# Minibinder variants against a MutT/nudix family protein

Target, a MutT/nudix family protein: MKNRATVLCIQDGKILLVARERAHWALPGGRIKRTEPPEAAARRELEEETGLSVSQISYYFQFQGFSTLHHVFVASLPANAVPEPLNEIARCRWFAPSKIASLSASVPTRGIVDLFVRRIANASGLVPCAF

Starting minibinder, 93 residues: RRLVRLSPAQRRYYRRELRRIARRTPGVDADDVVREYDRLSADQLNRLVTAAPALDDGDDFDADDRIFPRMTRYLARGGPVDLSVEEIRRRLR

Predicted starting complex, target first:
């Protein structure tokens, strides 16, 4: 089984998605290297794909795809952070979670966003303002 | 090989994605796929999901998008799921 660091970047209630040329929208991320801590992979892939460097990133949950275990992280970005498509990424865009349901997004991206939104709703008595 | 174990939330998610894909698959009745999916025990579903990665040699990024159509067709034709993981793999090809 393969392990992927997958990142929910959140700013102003929206989630950052990336896409390769002519590909589905997906959450930023990539394969965790053999001896690499999952958090380090999350930071590295986010920077490689979007140029974003984050000060705070938190491990939230795992999502089991067919061949890939997603280690799902949440990153809060500075208000003025601007993602740029880098390397194999052709596009970066912010989407409201409700828009993602109708979007041409990868299957795991749809599932992870749905689970994240449900978890925030279930914990709404705690701190919903971060999302 | 250990079974993949899906949470209730992931079981709901898989059901939704199978239905969506079945609606776009020629020759497949989405209601049949959902009916067969709903008949699966948790253990049968876990075996089916555990078997599925053997169907895909491609890039990890799109693996699920390639696997779901195969699973949809398997369910639509009443593919048996009360088998070992290895036997299910052979039939999913």
């Amino acid at each position: 089984m393969k392990n992927r660091a997958t990142v929910l970047c959140i700013q102003d209630g929206k989630i950052l998605l990336v896409a390769r040329e002519r590909a589905h929208w997906a959450l930023p991320g990539g394969r965790i290297k053999r001896t690499e801590p999952p958090e380090a992979a999350a930071r590295r892939e986010l920077e490689e794909e979007t140029g974003l460097s984050v000060s705070q990133i938190s491990y939230y949950f795992q999502f089991q795809g067919f061949s890939t275990l997603h280690h799902v992280f949440v990153a809060s970005l500075p208000a003025n952070a601007v993602p740029e498509p880098l390397n194999e990424i052709a596009r970066c865009r912010w989407f409201a979670p409700s828009k993602i349901a109708s979007l041409s997004a990868s299957v795991p991206t749809r599932g992870i966003v749905d689970l994240f939104v449900r978890r925030i709703a279930n914990a709404s008595g705690l701190v919903p303002c971060a999302f | 090989r250990r079974l993949v174990r899906l949470s209730p939330a992931q079981r709901r998610y898989y059901r939704r994605e199978l239905r969506r894909i079945a609606r776009r698959t020629p020759g497949v009745d989405a209601d049949d796929v959902v009916r067969e999916y709903d008949r699966l025990s948790a253990d049968q579903l876990n075996r089916l999901v555990t078997a599925a990665p053997a169907l895909d040699d491609g890039d990890d990024f799109d693996a699920d998008d390639r696997i779901f159509p195969r699973m949809t067709r398997y369910l639509a034709r009443g593919g048996p799921v009360d088998l070992s993981v290895e036997e299910i793999r052979r039939r999913l090809r």

The site on the target has two neighbouring parts: a strand and loop running from F63 to S67, and a helix carrying V107, P108, R110, G111, D114 and R118. F63, F66 and V107 supply nonpolar surface, while K2, R4 and R31 form a basic flank.

In the starting binder, helix 1 lies against both parts, helices 3 and 4 gather around target F66, and the acidic loop before helix 4 faces the basic flank.

All structures and binding outcomes here are computed rather than measured. Each trial edits the best design so far, called the reference, and is compared with it.

## Trial 1: Y13R

After Y13R, the binder is predicted to bind more loosely. In helix 1, Y13 rests against target F63, V107, R110 and G111 and hydrogen-bonds to the V107 backbone. The variant cannot be placed reliably, so its contacts are unknown. A flexible, charged chain is plausibly a poor substitute for a ring on this largely nonpolar patch.

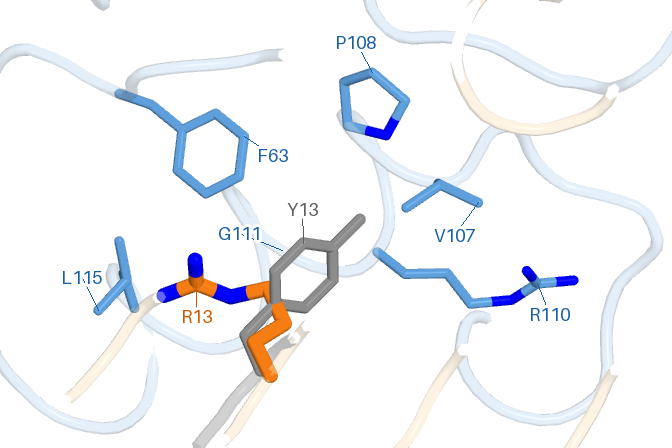
Y13R near target F63, V107, R110 and G111, with the old side chain in gray, the new one in orange and target residues in blue. In every panel, a dashed line is a polar contact in that particular model; the text goes by what most predictions agree on, which may be fewer bonds.

## Trial 2: F68L

Introducing F68L into the binder increases its predicted affinity. Either side chain at this helix 4 position touches target F66 and V107. Elsewhere, binder L6 and Q10 gain packing against target Q64, and binder Y14 against target F63, suggesting that the smaller leucine lets neighbouring parts settle closer. F68L is carried forward.

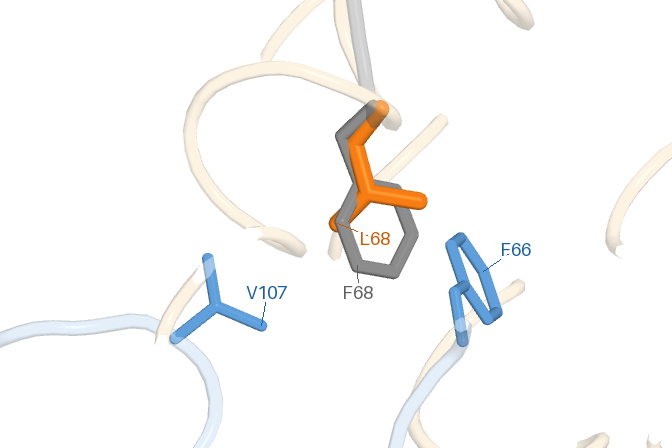
F68L beside target F66 and V107.

## Trial 3: Y13Q and D65I

Binding is modelled for Y13Q with D65I, which together hurt it greatly. No reliable complex emerges. The edits remove the ring covering target F63 and V107, along with the helix 4 carboxylate that hydrogen-bonds to the target's V107 backbone. Either loss could matter, and their shares cannot be separated.

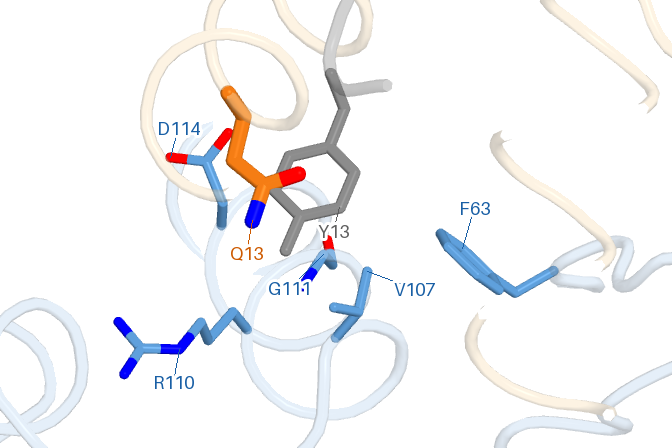
Y13Q among target F63, V107, R110, G111 and D114.

## Trial 4: Q10L and R20Y

The Q10L and R20Y edits seem to hurt predicted binding. Both are in helix 1. L10 still touches target F63 and Q64 but cannot make glutamine's hydrogen bond to the Q64 backbone. Y20 removes a positive charge near target R110 yet finds no lasting contact. Binder E17 gains packing against target V107, evidently without compensating. Neither edit can be blamed alone.

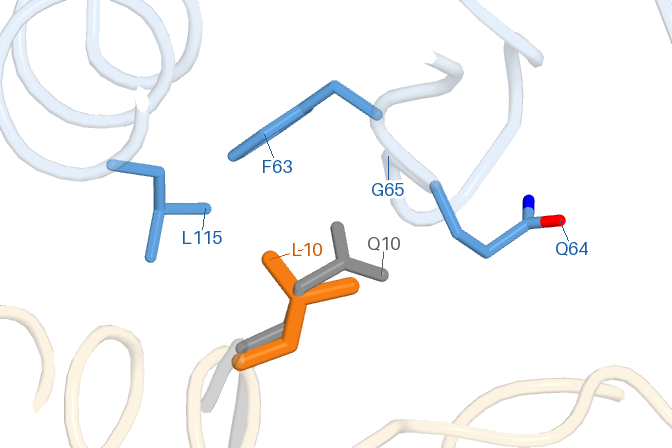
Q10L beside target F63, Q64, G65 and L115.

## Trial 5: Y13R

After Y13R, now on the reference carrying L68, the binder is expected to bind more loosely. R13 retains contact only with target F63, giving up tyrosine's packing against V107, R110 and G111 and its backbone hydrogen bonds. Binder V4, L6 and Q10 also lose packing, although E17 and R20 gain some. The ring appears to bridge the target's strand and helix in a way arginine does not.

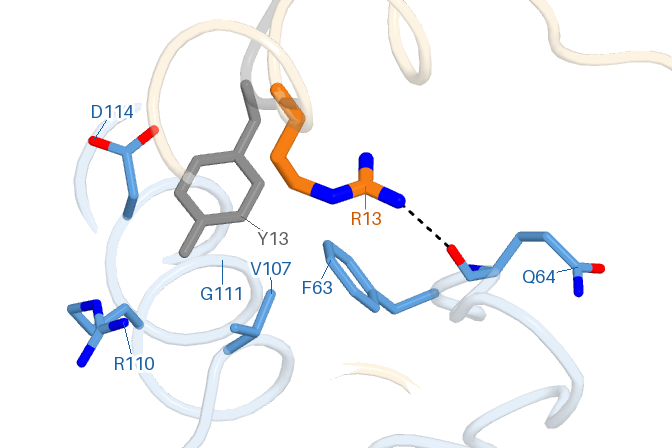
Y13R with target F63, Q64, V107, R110 and G111.

## Trial 6: F61Q

Introducing F61Q leaves predicted affinity about unchanged. In the binder's acidic loop, F61 only grazes target R4. Q61 lies against target R4, A26 and H70 and hydrogen-bonds to S106, T109 and the L27 backbone. The added contacts bring no clear benefit, perhaps because the polar groups must give up water to make them. The edit is not kept.

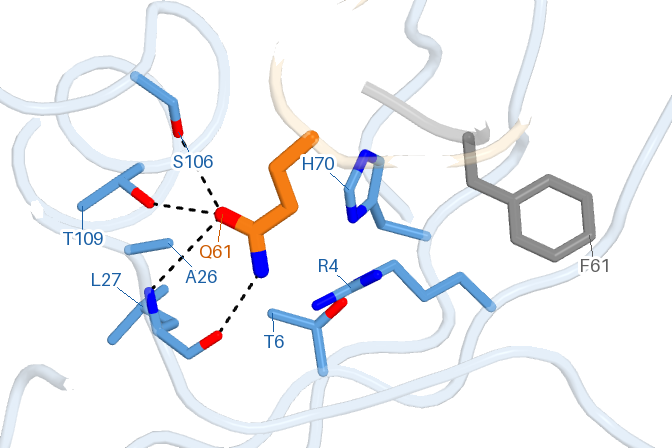
F61Q, with the old binder laid onto the new pose, near target R4, A26, L27, H70, S106 and T109.

## Trial 7: G58Y

Binding is modelled for G58Y, which hurts it severely. The backbone of G58, in the same loop, hydrogen-bonds to target K2. The variant has no trustworthy placement to compare with this. Glycine may allow a loop shape that tyrosine cannot adopt, or the ring may simply lack room.

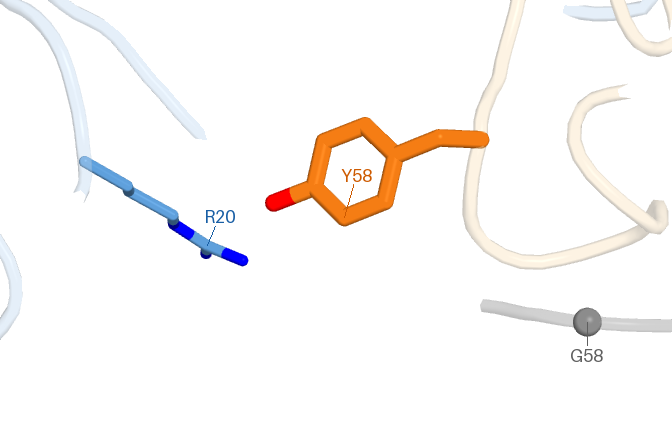
G58Y near target R20, with the variant laid onto the earlier design's pose.

## Trial 8: Y13F and F61D

The Y13F and F61D edits seem to help predicted binding. F13 keeps the ring's contacts with target F63, V107, R110 and G111, so tyrosine's hydrogen bonds appear dispensable. D61 sits against target R4 and hydrogen-bonds to target S106, replacing a little-used hydrophobic ring with an acid suited to the basic flank. Neither edit is tested alone, and both enter the reference.

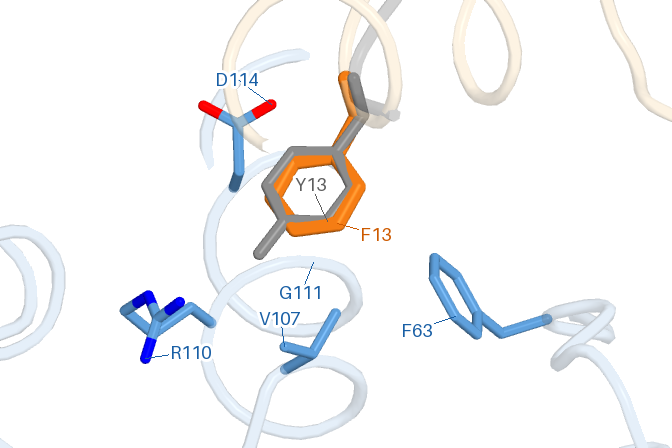
Y13F against target F63, V107, R110 and G111.

## Trial 9: L6V and E17G

After L6V and E17G, the binder is predicted to bind more loosely. Shortening L6, in the N-terminal loop, loses its contact with target Q64. Removing the E17 side chain loses a salt bridge to target R110, and glycine may also destabilize helix 1. Any of these effects could outweigh the contacts gained elsewhere, such as binder Y14 against target G65.

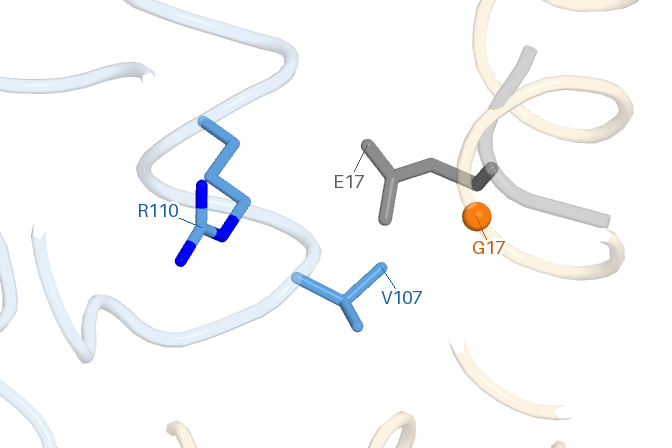
E17G opposite target V107 and R110.

## Trial 10: M71W

Introducing M71W leaves computed affinity much the same. Methionine and tryptophan both reach target F66 from helix 4. The larger side chain finds no additional partner, which may be why it adds nothing. The reference keeps M71.

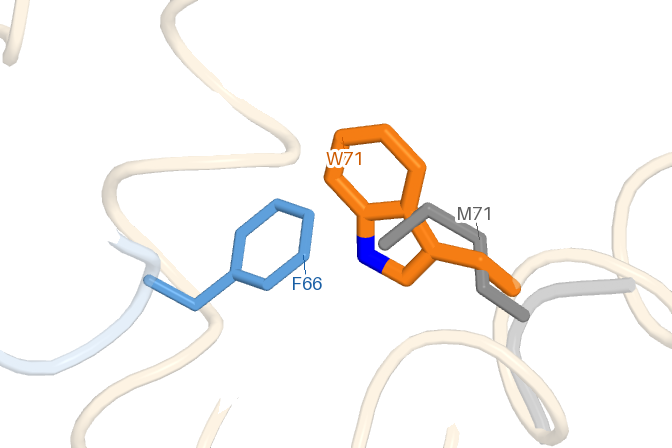
M71W next to target F66.

## Trial 11: D65Q

Binding is modelled for D65Q, which neither helps nor hurts it. Q65 trades aspartate's packing against target S106 and V107 for packing and a hydrogen bond with target H24. Both residues hydrogen-bond to the target's V107 backbone, suggesting that a polar partner for that backbone matters more than a negative charge. D65 stays.

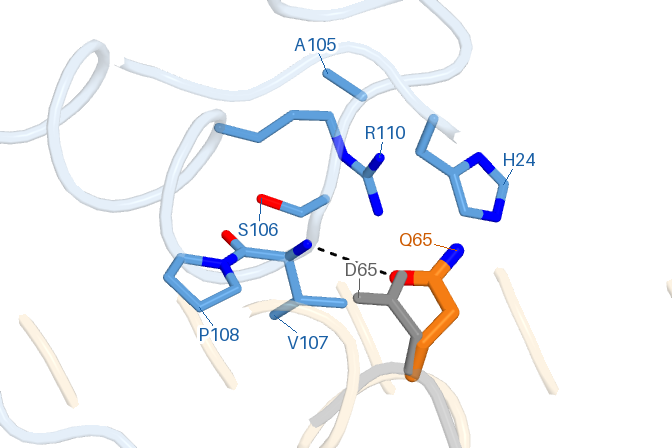
D65Q near target H24, S106 and V107.

## Trial 12: Y14W

The Y14W edit seems to do nothing for predicted binding. In helix 1, W14 preserves tyrosine's contacts with target F63 and F66 and its hydrogen bond to the Q64 backbone, and also reaches G65 and V107. Other contacts shift in both directions, with binder Q10, D61 and D65 losing some packing. Gains and losses may cancel, and Y14 stays.

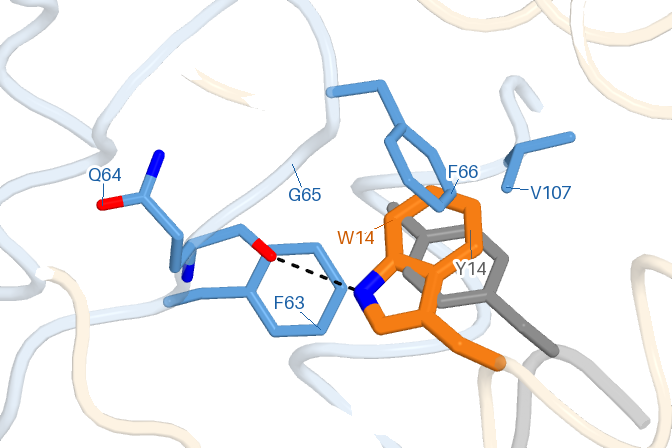
Y14W alongside target F63, Q64, G65, F66 and V107.

## Trial 13: R5H and Q10M

After R5H and Q10M, the binder is expected to bind about as before. Loop residue R5 only brushes target Q64, and H5 has no lasting contact. M10 keeps target F63 but loses both the packing and the hydrogen bond at Q64. The salt bridge from binder E17 to target R110 also disappears. Neither polar link looks essential, so the lost hydrogen bond alone may not explain trial 4. The reference is unchanged.

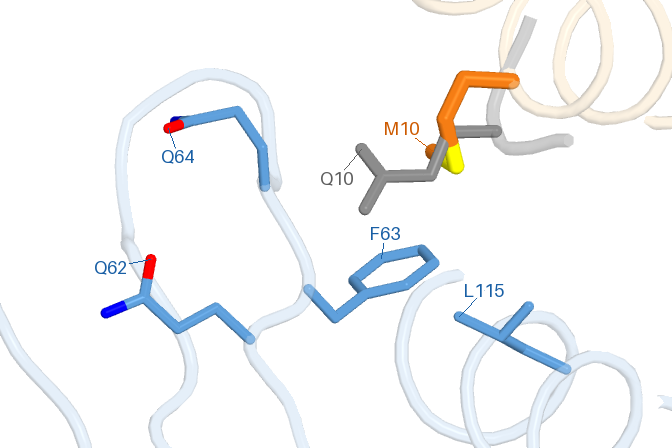
Q10M near target Q62, F63, Q64 and L115.

## Trial 14: I67L

Introducing I67L leaves expected affinity about unchanged. Both isomers contact target F66 from helix 4 and offer similar nonpolar bulk, so the branch point appears unimportant here. I67 is retained.

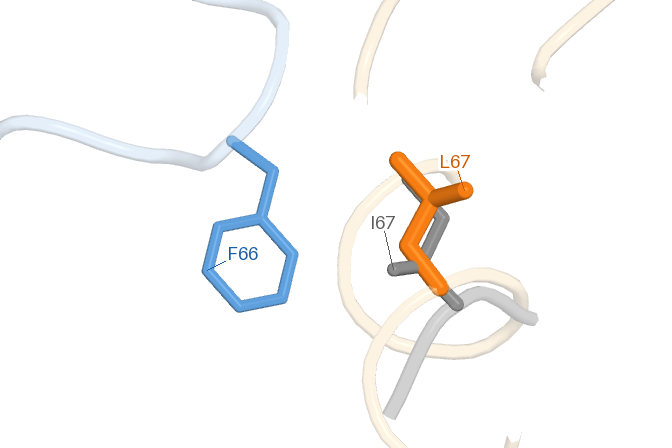
I67L beside target F66.

## Trial 15: D60T

Binding is modelled for D60T, which neither helps nor hurts it. In the reference, loop residue D60 makes only glancing contact with target K2 and T68, and T60 makes none that persists. There seems to be little to lose here, and the edit is not kept.

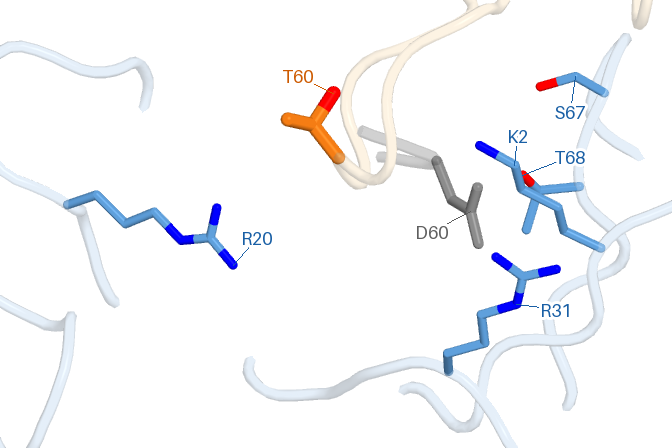
D60T near target K2, R31 and T68.

## Trial 16: E17D and R20V

The E17D and R20V edits seem to hurt predicted binding. D17 keeps the salt bridge to target R110, while V20 removes a like charge near it and has no stable target contact. These contacts do not explain the loss. One possibility is a less stable helix 1, since aspartate and valine favor helices less than the residues they replace.

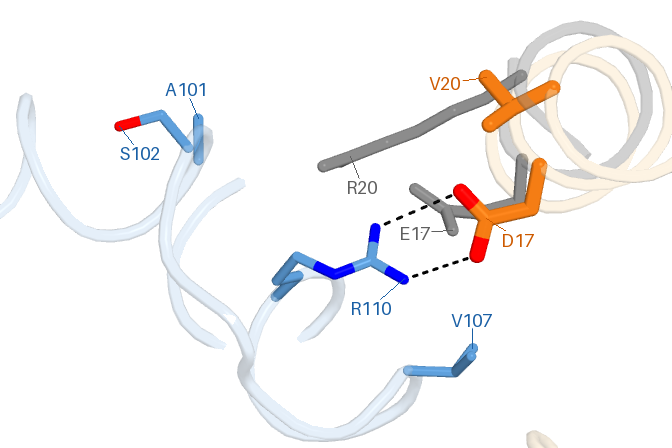
E17D and R20V near target A101, S102, V107 and R110.

## Trial 17: R5N

After R5N, the binder is predicted to bind much as before. Either side chain only skims target Q64, and a lost contact between binder A52 and target F66 has no evident cost. As in trial 13, binder position 5 looks peripheral. R5 stays.

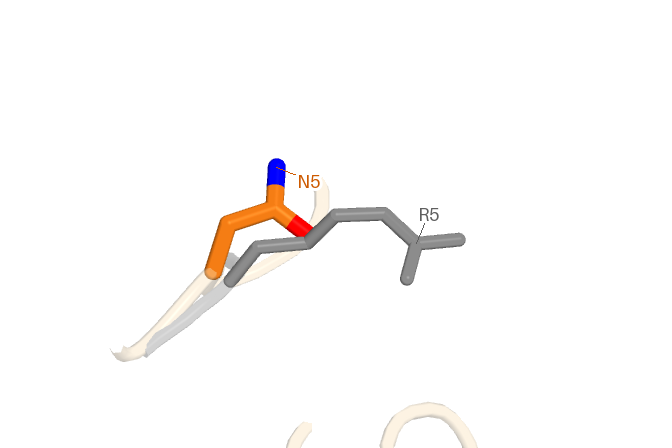
R5N, with no target residue close enough to be drawn.

## Trial 18: P53V

Introducing P53V greatly increases predicted affinity. In helix 3, P53 touches target S67, whereas V53 joins the nonpolar residues around target F66. Binder L6 also shifts from target Q64 to F66, and binder E17 gains packing against target V107 and R110, while binder V4 and Q10 lose some packing. Fuller burial of F66 is a plausible cause, and removing proline may also relax the helix. P53V is carried forward.

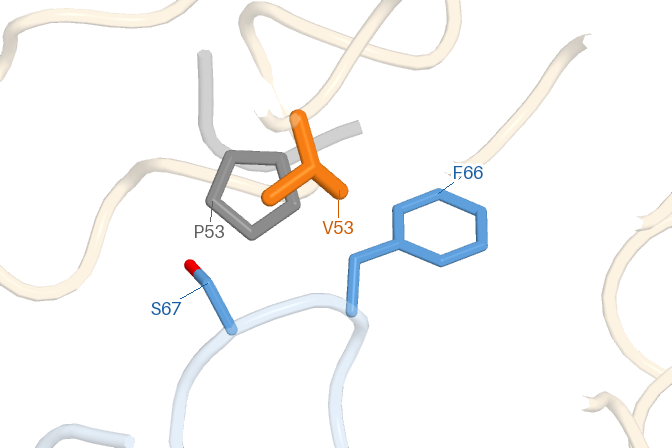
P53V beside target F66 and S67.

## The resulting design

The best design overall carries Y13F, P53V, F61D and F68L. It is predicted to bind far better than the start, with a confidently modelled interface.

Final sequence: RRLVRLSPAQRRFYRRELRRIARRTPGVDADDVVREYDRLSADQLNRLVTAAVALDDGDDDDADDRILPRMTRYLARGGPVDLSVEEIRRRLR

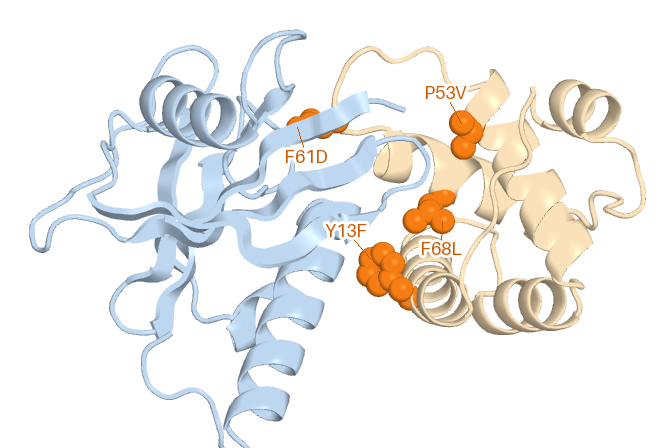
The whole final complex, with the target in pale blue, the binder in pale orange and the side chains that differ from the start as orange spheres.

## What this target wants from a binder

The predictions favor a nonpolar enclosure for target F66, formed here by binder L6, Y14, V49, V53, I67, L68 and M71. Fit appears to count more than size: valine at 53 and leucine at 68 each help as single edits, whereas tryptophan at 14 or 71 adds nothing. They also favor an aromatic ring at binder position 13, spanning target F63, V107 and G111, with no apparent need for a hydroxyl.

Polar contacts border this core in the favored model. Binder D64 and D65 hydrogen-bond to the target backbone at F66 and V107, and glutamine serves about as well at 65. Binder R16, E17, D59 and D61 pair with target D114, R110, R31 and R4, respectively, though no trial isolates the value of these salt bridges. Binder positions 5, 60 and 67 tolerate the replacements tried.

The predictions disfavor arginine at binder position 13 and tyrosine in place of the loop glycine at 58. With less certainty, because those edits come in pairs, they also argue against a nonpolar residue at 65 and against replacing binder E17 or R20 with poorer helix formers.